# Reading substitutions in an antibody Fv against a DUF1918 protein

The target is a DUF1918 domain-containing protein from Actinomycetes, possibly a single domain of it.

Target sequence (residues cited without a prefix): MNAHRGDEILLQPPGAGHPVRDGEVIGVDDPDGFPPYLVRWSDGRTTLLYPGPDAQVKHLHGCGSPPDPTQD

Starting Fv (heavy chain H: and light chain L:, each numbered sequentially): VH: QVQLQQPGAELVKPGASVRLSCKASGYTFTHHAIYWVRQRPGQGLQSIGGINPRNGKTNFNERFKTKATLTVDKSSSIAYLQLNSLTSEDSAVYYCTRMLAIEKLKLLDYWGQGTLVTVSA VL: DIQMTQTTSSLSASLGDRVTISCRASQDVSNNLNWYQQKPDGTVKLLIYYANNLHSGVSSRFSGSGSGTDYSLTIKNLEQEDIATYFCQQGKNLPYTFGGGTKLEIK

In silico complex, binder last:
């Protein structure tokens, strides 16, 4: 798993009735984006995430512009 | 899974030197710093210093500048602490630990089991 | 260097109790204050980071509080496995410095 600043983290816990938790990666120490991640969750909390099997990354445009696949 | 492996014990004579090893696994060794901490019998934890395995840069607690040398072997993922001119005052458990630095967070998230150094005449 | 002081060097408490361990810094550490548990076998683990965040896999019986120079670790519903020495550590300035530790015993 890798993630960078600006990516979305989605937790889908296996327990029935538990809400999906989502957050934004606001920092990572590893230059290749390996865990852990500093995540700002939608509930306002900021925590370190050591992702388990229930964690998924959605690679979004970050604070900088991503390369436009139609340009360069 | 992240592990820092240290030998359990070293017995050394006064005046000698010893080189303590810390084998890292479960992560890319050059991507996180290694920090070293000492604990004398019945005492608290005392920082020795840290090393960035990527470039070999070190920082030291002033007390240990001449006592200790920090090095790494990138190819084997081992960090080393060398202690010089040992006396009984150097008998302690020596820990290596991984330093995590993300934004304002600075912490030690994985610890070796420690090496007991006994300096005995 | 920033000095870290844990005035209580040992505590004795009963199973199920709630205890609070204090830590004071010689200057503001701006919540760069971490708590570690050292078991009797010497194993050290991170418990609380950045004053009040529970580290991954740590029981919610542990909590941290404080700001500026004054911080505390609270352990509720004490269990046998909580027998350990607890250290605070500031991460604001190198070298990182630790409190003297508070040894917790269960009577």

All structures and binding effects here are computed, and only experiments could confirm them.

## Step 1

We begin with H:His32→Ser + H:Leu100→Ala + H:Leu105→Ile. In the starting design, our first parent, H:His32 of CDR-H1 hydrogen-bonds to Asp29 and lies against Asp30. In CDR-H3, H:Leu100 touches Asp29, Pro36 and Leu48, while H:Leu105 covers Leu38 and Leu48.

The variant is predicted to lose much of its affinity, and the parent stays. No reliable bound structure emerges. Shrinking two side chains probably leaves gaps, but we cannot divide the blame.

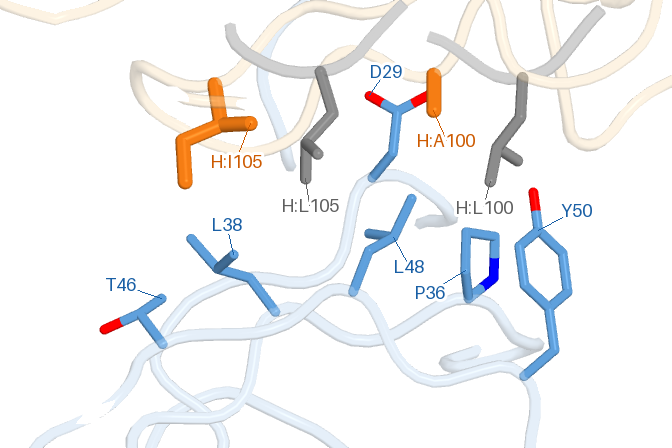
H:Leu100→Ala and H:Leu105→Ile near Asp29, Pro36, Leu38 and Leu48, with old side chains in gray, new ones in orange and target residues in blue. In every panel, a dashed line is a polar contact in that particular model; the discussion ignores those that don't recur across predictions.

## Step 2

Next comes H:His31→Leu + H:Leu107→Arg. H:His31, in CDR-H1, hydrogen-bonds to Asp30 and rests on the Asp30–Pro31–Asp32 loop. H:Leu107, in CDR-H3, only grazes Leu48.

The predicted outcome is a steep decline in binding, so we keep the parent. The variant's placement is uncertain. Leucine has no side-chain hydrogen bond to offer Asp30, and arginine brings charge near a hydrophobic residue; either could be costly.

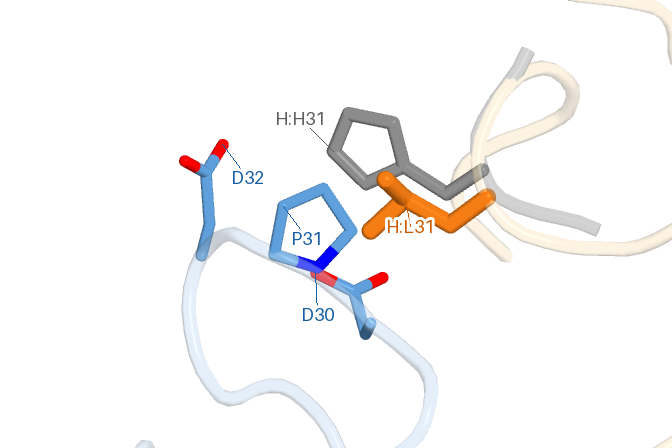
H:His31→Leu, overlaid on the parent's pose, beside Asp30, Pro31 and Asp32.

## Step 3

Consider H:His32→Asn + H:Ile102→Met. The histidine bonds to Asp29, and H:Ile102 of CDR-H3 nestles against Gly27, Val28, Asp29 and Leu38.

This form is expected to grip the target far less tightly and is set aside. It yields no trustworthy complex to inspect. Asparagine gives up the ring, and flexible methionine may fill this site less well than branched isoleucine.

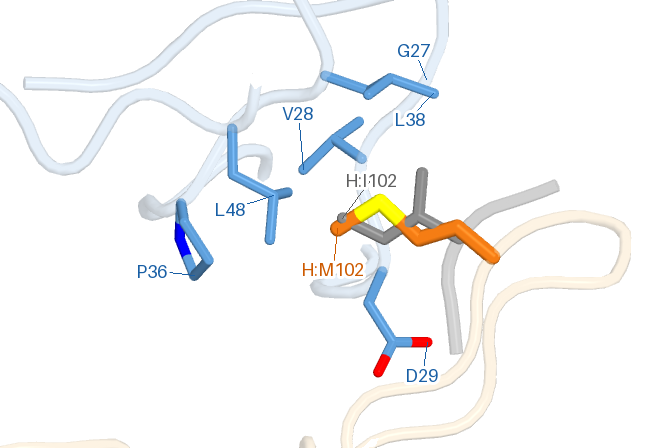
H:Ile102→Met, superimposed on the parent's pose, with Gly27, Val28, Asp29 and Leu38.

## Step 4

The substitutions are H:His32→Ser + H:Ala101→Asn + L:His55→Glu. Asp29 hydrogen-bonds with both H:His32 and the backbone of H:Ala101 in CDR-H3. L:His55, in CDR-L2, leans on Tyr50.

Against the parent, predicted binding is weaker, and nothing is carried forward. H:Ser32 still bonds to Asp29 but loses the ring's packing, and H:Asn101 loses the backbone bond. L:Glu55 keeps contact with Tyr50 and adds a hydrogen bond, which apparently cannot offset the losses around Asp29.

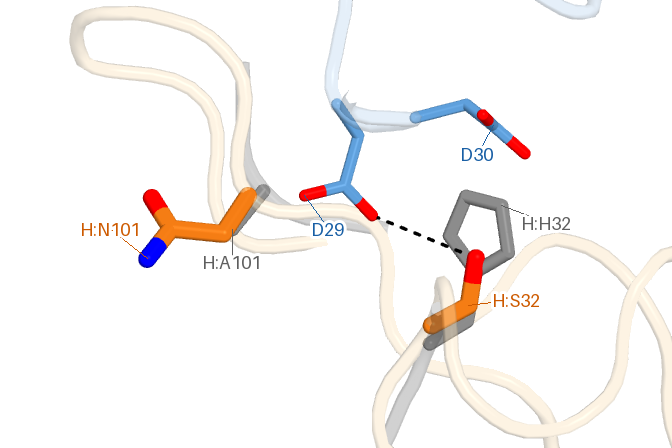
H:His32→Ser and H:Ala101→Asn next to Asp29 and Asp30.

## Step 5

Now take H:Glu103→Asp + L:Tyr49→Ile + L:His55→Asn. H:Glu103, in CDR-H3, forms a salt bridge with Arg5 and touches Leu38. The framework residue L:Tyr49 lies on Leu48 and hydrogen-bonds to its backbone, while L:His55 meets Tyr50.

The computed strength of binding shrinks, and the parent stands. H:Asp103 keeps the salt bridge but leaves Leu38, and both new light-chain residues merely brush the target. The binder shifts, taking H:Leu100 and H:Leu105 off Leu48 and L:Ser56 off Tyr50. A salt bridge seems insufficient when the surrounding packing loosens.

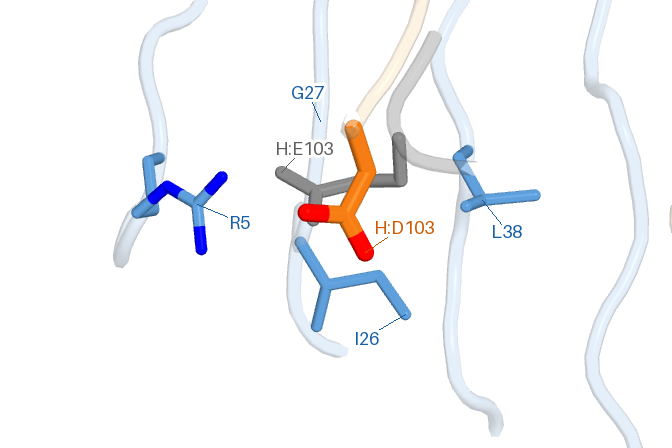
H:Glu103→Asp with Arg5, Ile26, Gly27 and Leu38.

## Step 6

We turn to H:His31→Arg + L:His55→Glu. These histidines contact the Asp30 loop and Tyr50, respectively.

The variant suffers a large predicted loss of affinity and is dropped. Its binding mode is unresolved. Arginine complements the loop's charge, but may be a poor replacement for a compact ring. The glutamate, also present in step 4, could contribute too.

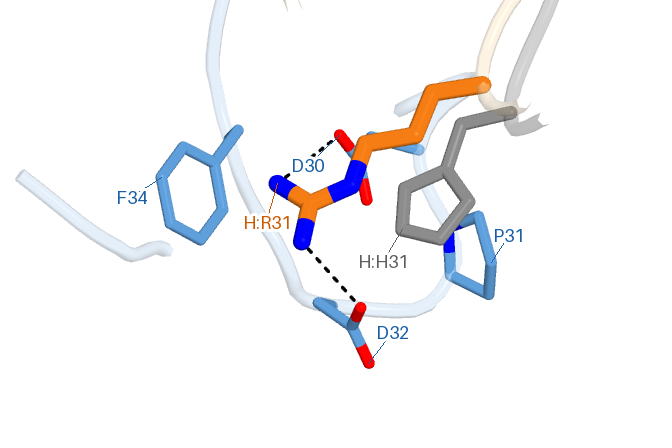
H:His31→Arg beside Asp30, Pro31, Asp32 and Phe34.

## Step 7

Here H:His31→Arg + H:His32→Ser replaces both CDR-H1 histidines, which bond to Asp30 and Asp29, respectively.

The modelled outcome is a sharp decline in binding, leaving the parent in place. H:Arg31 touches Asp30 without hydrogen-bonding, and H:Ser32 scarcely reaches Asp29. The H:Ala101 backbone bond and the L:Ser56 contact with Tyr50 also disappear. This suggests that an acidic loop needs well-placed partners more than it needs positive charge.

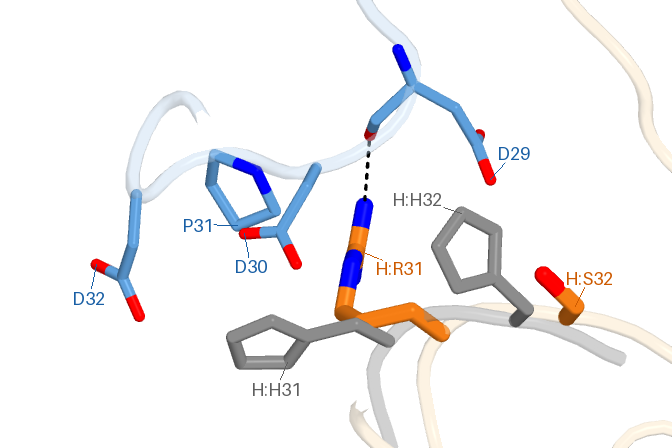
H:His31→Arg and H:His32→Ser along the loop from Asp29 to Asp32.

## Step 8

The next set is H:Leu100→Val + H:Ile102→Pro + L:Asn53→Gln. H:Leu100 spans Asp29, Pro36 and Leu48, and H:Ile102 reaches from Gly27–Asp29 to Leu38. L:Asn53, in CDR-L2, skims Thr46 and Thr47.

This form is predicted to hold the target less tightly, so it is discarded. H:Val100 retains only Pro36, H:Pro102 loses Leu38, and L:Gln53 remains peripheral. H:Leu107 replaces H:Leu105 on Leu48, and H:Glu103 settles against Ile26 and Gly27. Despite this rearrangement, the shorter side chains probably cover the hydrophobic surface too thinly.

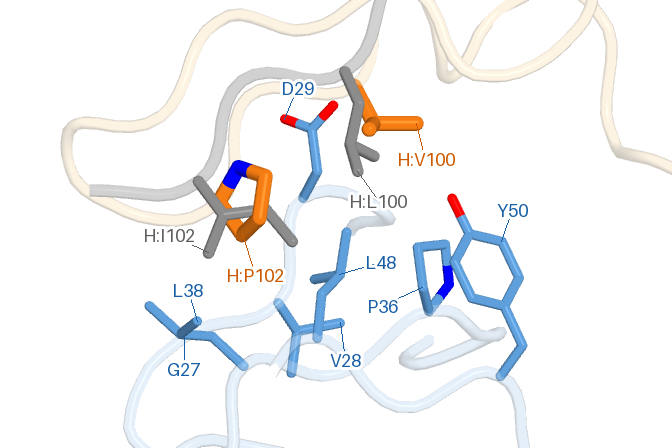
H:Leu100→Val and H:Ile102→Pro among Gly27, Val28, Asp29, Pro36, Leu38 and Leu48.

## Step 9

H:Leu100→Glu + H:Ala101→Pro + H:Glu103→Gln alters CDR-H3 alone. The old residues supply packing around Pro36 and Leu48, the backbone bond to Asp29, and the Arg5 salt bridge, respectively.

Compared with the parent, computed binding is much weaker, and we move on without it. No dependable structure is available, but chemistry suggests hazards. Glutamate puts charge on a largely nonpolar patch near Asp29, proline lacks a backbone NH to donate, and neutral glutamine cannot form a salt bridge.

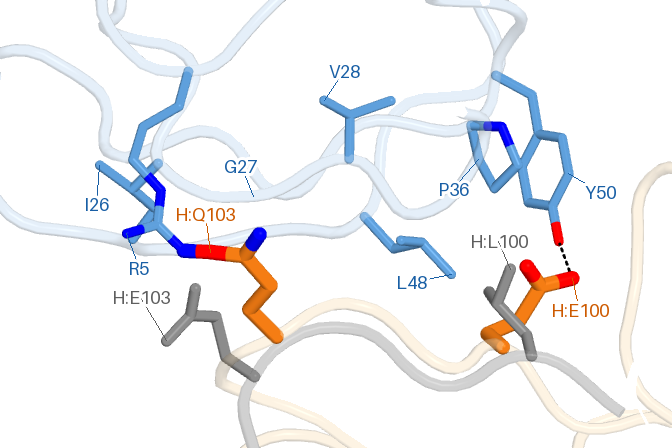
H:Leu100→Glu and H:Glu103→Gln with Arg5, Ile26, Pro36 and Leu48.

## Step 10

We now examine H:His31→Lys + H:Leu105→Asp. The histidine bonds to Asp30, and the leucine covers Leu38 and Leu48.

Predicted binding strength falls steeply, and the parent is retained. The complex cannot be modelled with confidence. Burying aspartate against leucines would strip away its water with little compensation. Lysine may also miss the histidine's fit, as arginine appears to in step 7.

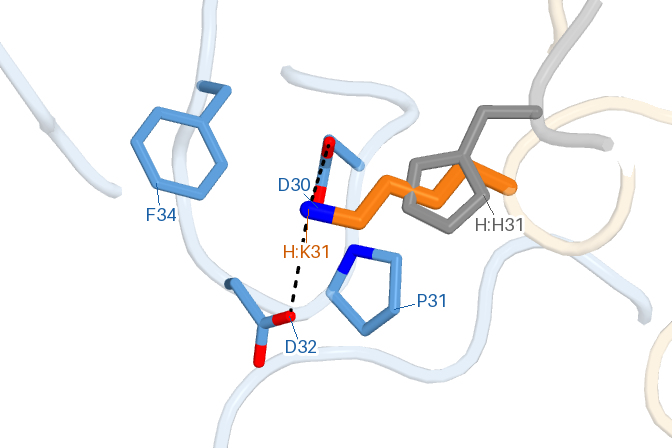
H:His31→Lys near Asp30, Pro31, Asp32 and Phe34.

## Step 11

The pair here is H:Ala101→Thr + H:Glu103→Leu. The alanine's backbone bonds to Asp29, while the glutamate pairs with Arg5 and touches Leu38.

The variant gains predicted affinity and becomes the new parent. H:Thr101 preserves the backbone bond. H:Leu103 gives up the salt bridge and sits against Ile26 and Leu38. An exposed ion pair competes with water, so burying nonpolar surface may be worth more here, although threonine could share the credit.

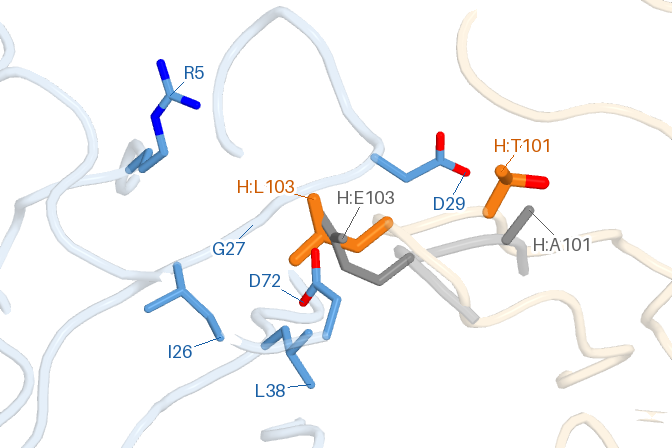
H:Ala101→Thr and H:Glu103→Leu with Arg5, Ile26, Asp29 and Leu38.

## Step 12

From this parent we make H:Thr101→Glu + H:Leu103→Gln + L:Ser56→Gly. H:Thr101 holds Asp29 through its backbone, H:Leu103 contacts Ile26 and Leu38, and L:Ser56 of CDR-L2 touches Tyr50.

The computed result is a decline in binding, so the step 11 design remains the parent. H:Glu101 keeps the backbone bond, and H:Gln103 bonds to the Ile26 backbone while still touching Leu38. However, L:Gly56 loses Tyr50 and H:His32 leaves Asp30. Lost packing, or repulsion between H:Glu101 and Asp29, may outweigh the new bond.

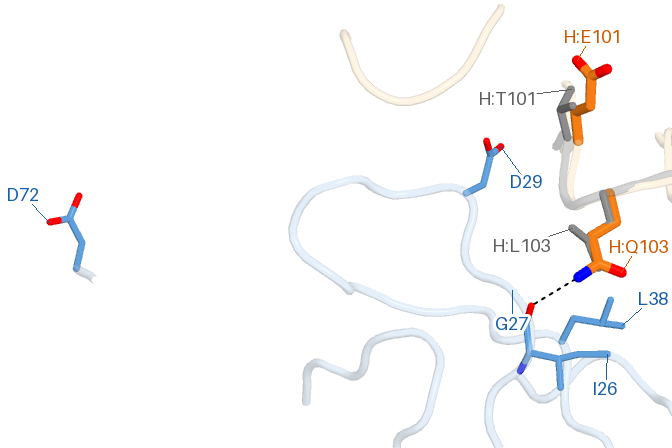
H:Thr101→Glu and H:Leu103→Gln near Ile26, Asp29, Leu38 and Asp72.

## Step 13

Consider next H:Thr101→Met + H:Leu103→Phe + L:Tyr49→Val. The threonine bonds to Asp29, the leucine meets Ile26 and Leu38, and the tyrosine holds Leu48 by packing and hydrogen bonding.

This form is modelled as gripping less tightly and is not kept. H:Met101 retains the backbone bond and reaches Pro69, Thr70 and Gln71, but H:Phe103 finds no stable contact and L:Val49 hardly meets Leu48. The binder repositions: H:Leu100 leaves Asp29 and Leu48, while H:Leu107 moves onto Leu48. Contacts with the target's tail seem not to repay a disrupted center.

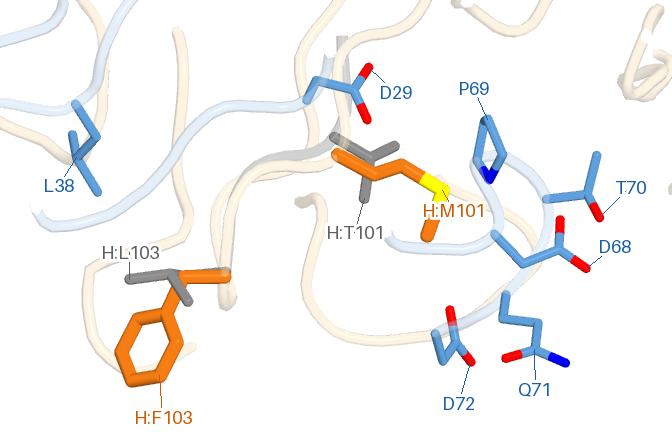
H:Thr101→Met and H:Leu103→Phe with Asp29, Leu38 and Pro69 through Gln71.

## Step 14

H:Ile102→Leu + H:Leu103→Val exchanges aliphatic residues. The isoleucine covers Gly27–Asp29 and Leu38, and the leucine covers Ile26 and Leu38.

Beside the parent, expected binding is weaker, and both substitutions are dropped. H:Leu102 trades Asp29 for Leu48, while H:Val103 makes only glancing contact. Both positions stay hydrophobic, so length and branching probably matter as well.

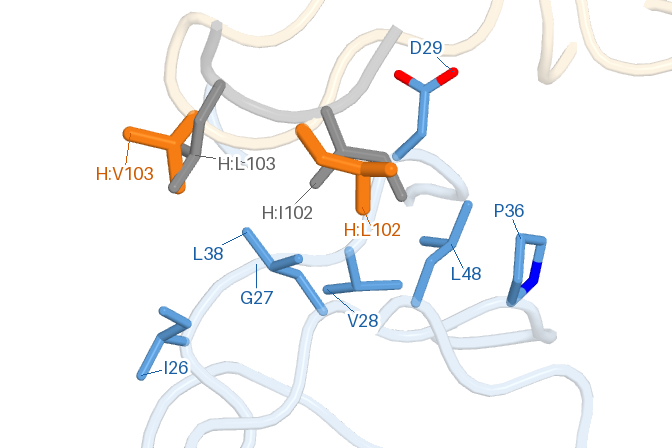
H:Ile102→Leu and H:Leu103→Val against Ile26 through Asp29, Leu38 and Leu48.

## Step 15

We try H:Ile102→Phe + L:Tyr49→Leu + L:Asn53→Asp. H:Ile102 lies on Gly27–Asp29 and Leu38, L:Tyr49 bonds to the Leu48 backbone, and L:Asn53 grazes Thr46 and Thr47.

The predicted strength of binding drops, and the parent is unchanged. H:Phe102 also trades Asp29 for Leu48, and L:Leu49 makes only faint contacts. In a shifted pose, L:Asp53 bonds to the Thr46 backbone, L:Asn52 gains a backbone hydrogen bond with Arg45, and H:Leu107 and L:His55 reach Leu48. Meanwhile H:Thr101 releases Asp29, and H:Leu103 leaves Ile26 and Leu38. The original anchors appear more valuable than their replacements.

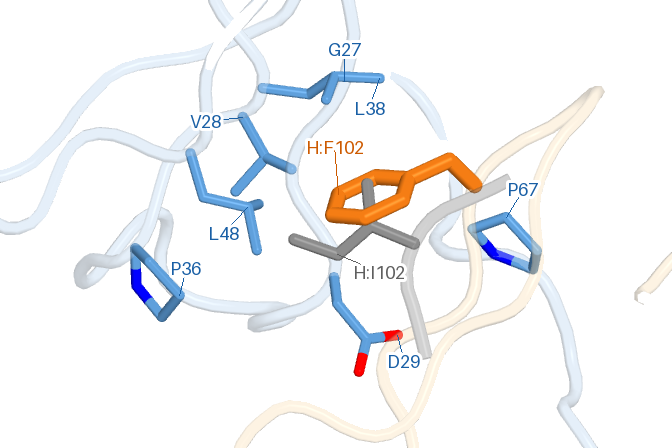
H:Ile102→Phe surrounded by Gly27, Val28, Asp29, Leu38 and Leu48.

## Step 16

The substitutions are H:His32→Arg + H:Ile102→Ser. Both old residues contact Asp29, with the histidine also touching Asp30 and the isoleucine Gly27, Val28 and Leu38.

The variant is predicted to lose affinity heavily, so the parent stays. No convincing pose is found. Small, polar serine would leave hydrophobic surface uncovered, and arginine may not reproduce a ring's packing.

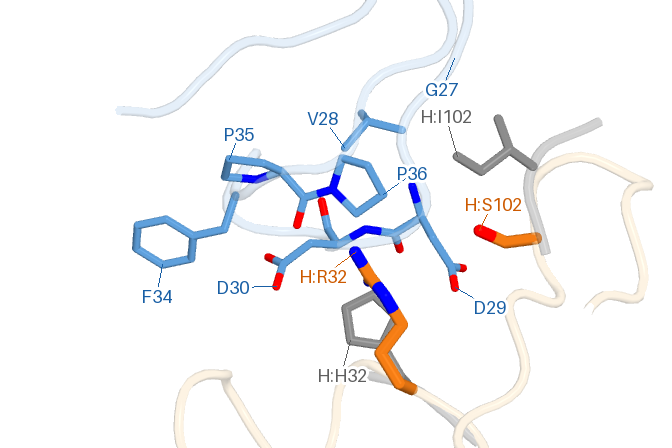
H:His32→Arg and H:Ile102→Ser, placed on the parent's pose, near Gly27 through Asp30.

## Step 17

Now take H:His32→Tyr + H:Thr101→Lys + H:Leu108→Phe. H:His32 bonds to Asp29 and touches Asp30, and the H:Thr101 backbone also bonds to Asp29. H:Leu108, in CDR-H3, has no lasting target contact.

The predicted outcome is an improvement in binding, and this variant becomes the parent. H:Tyr32 lies against both aspartates and hydrogen-bonds to Asp30; unlike serine, asparagine or arginine, it preserves a ring. H:Lys101 keeps the backbone bond and may suit the acidic surroundings, though no salt bridge appears. H:Phe108 stays off the target. None of these effects is isolated.

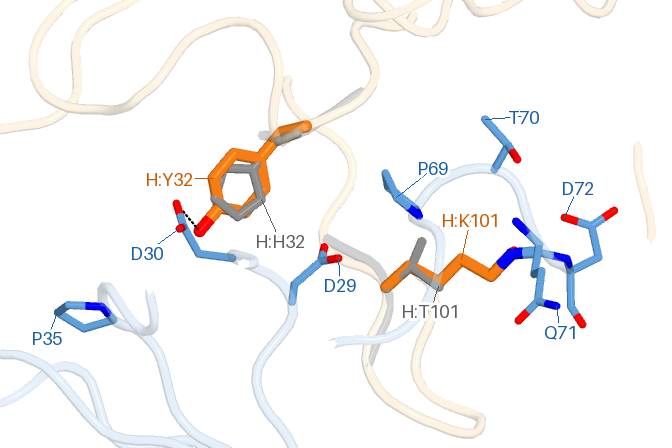
H:His32→Tyr and H:Thr101→Lys with Asp29, Asp30 and Pro69 through Asp72.

## Step 18

Here we make H:Ala33→Asn + H:Met99→Leu + L:Gly91→Ser. H:Met99 of CDR-H3 brushes Asp29, while H:Ala33 of CDR-H1 and L:Gly91 of CDR-L3 make no consistent target contact.

This form is expected to grip more tightly, and all three substitutions are kept. The new residues engage the target no more than the old, while H:Leu103 loses Ile26 and H:Leu105 loses Leu48. The contacts do not explain the gain; better internal support for the loops is only a possibility.

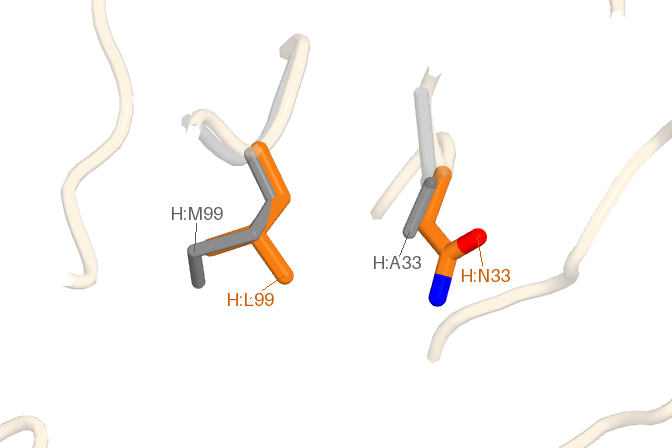
The sites of H:Ala33→Asn and H:Met99→Leu, with no target residue near enough to be drawn.

## The resulting design

The step 18 variant is the best overall, with a confidently modelled interface and far stronger predicted binding than the start. It carries H:His32→Tyr + H:Ala33→Asn + H:Met99→Leu + H:Ala101→Lys + H:Glu103→Leu + H:Leu108→Phe + L:Gly91→Ser.

Final Fv: VH: QVQLQQPGAELVKPGASVRLSCKASGYTFTHYNIYWVRQRPGQGLQSIGGINPRNGKTNFNERFKTKATLTVDKSSSIAYLQLNSLTSEDSAVYYCTRLLKILKLKLFDYWGQGTLVTVSA VL: DIQMTQTTSSLSASLGDRVTISCRASQDVSNNLNWYQQKPDGTVKLLIYYANNLHSGVSSRFSGSGSGTDYSLTIKNLEQEDIATYFCQQSKNLPYTFGGGTKLEIK

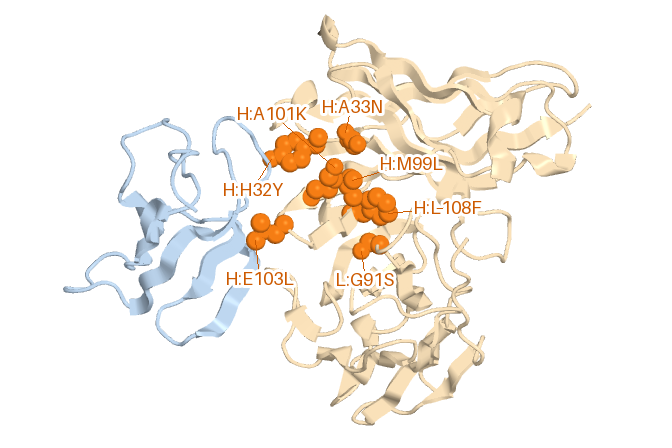
The whole final complex, with the target in pale blue, the binder in pale orange and side chains that differ from the start as orange spheres.

## What this target wants

At the acidic Asp29–Asp32 loop, the predictions favor rings: H:His31 hydrogen-bonded to Asp30, and H:Tyr32 packed against Asp29 and Asp30. The tyrosine's own hydrogen bond is absent from the final model. Position H:101 should keep its backbone bond to Asp29, which alanine, threonine and lysine all allow.

Across Gly27, Val28, Pro36, Leu38 and Leu48, they favor closely fitted aliphatic side chains: H:Leu100, H:Ile102, H:Leu103 and H:Leu105. The Arg5 salt bridge appears dispensable. Every retained design also keeps L:Tyr49 on Leu48, and surrounds Tyr50 with L:His55, L:Ser56, H:Tyr110 and the hydrogen-bonding H:Asp109.

The predictions discourage replacing H:His31, H:Ile102 or L:Tyr49, shortening the CDR-H3 leucines that cover the hydrophobic patch, placing acids at H:100 or H:105, and putting proline at H:101. Because every step combines substitutions, these preferences remain inferences. Overall, the predictions favor preserving the fit around Asp29, Leu38 and Leu48 over adding contacts at the edges.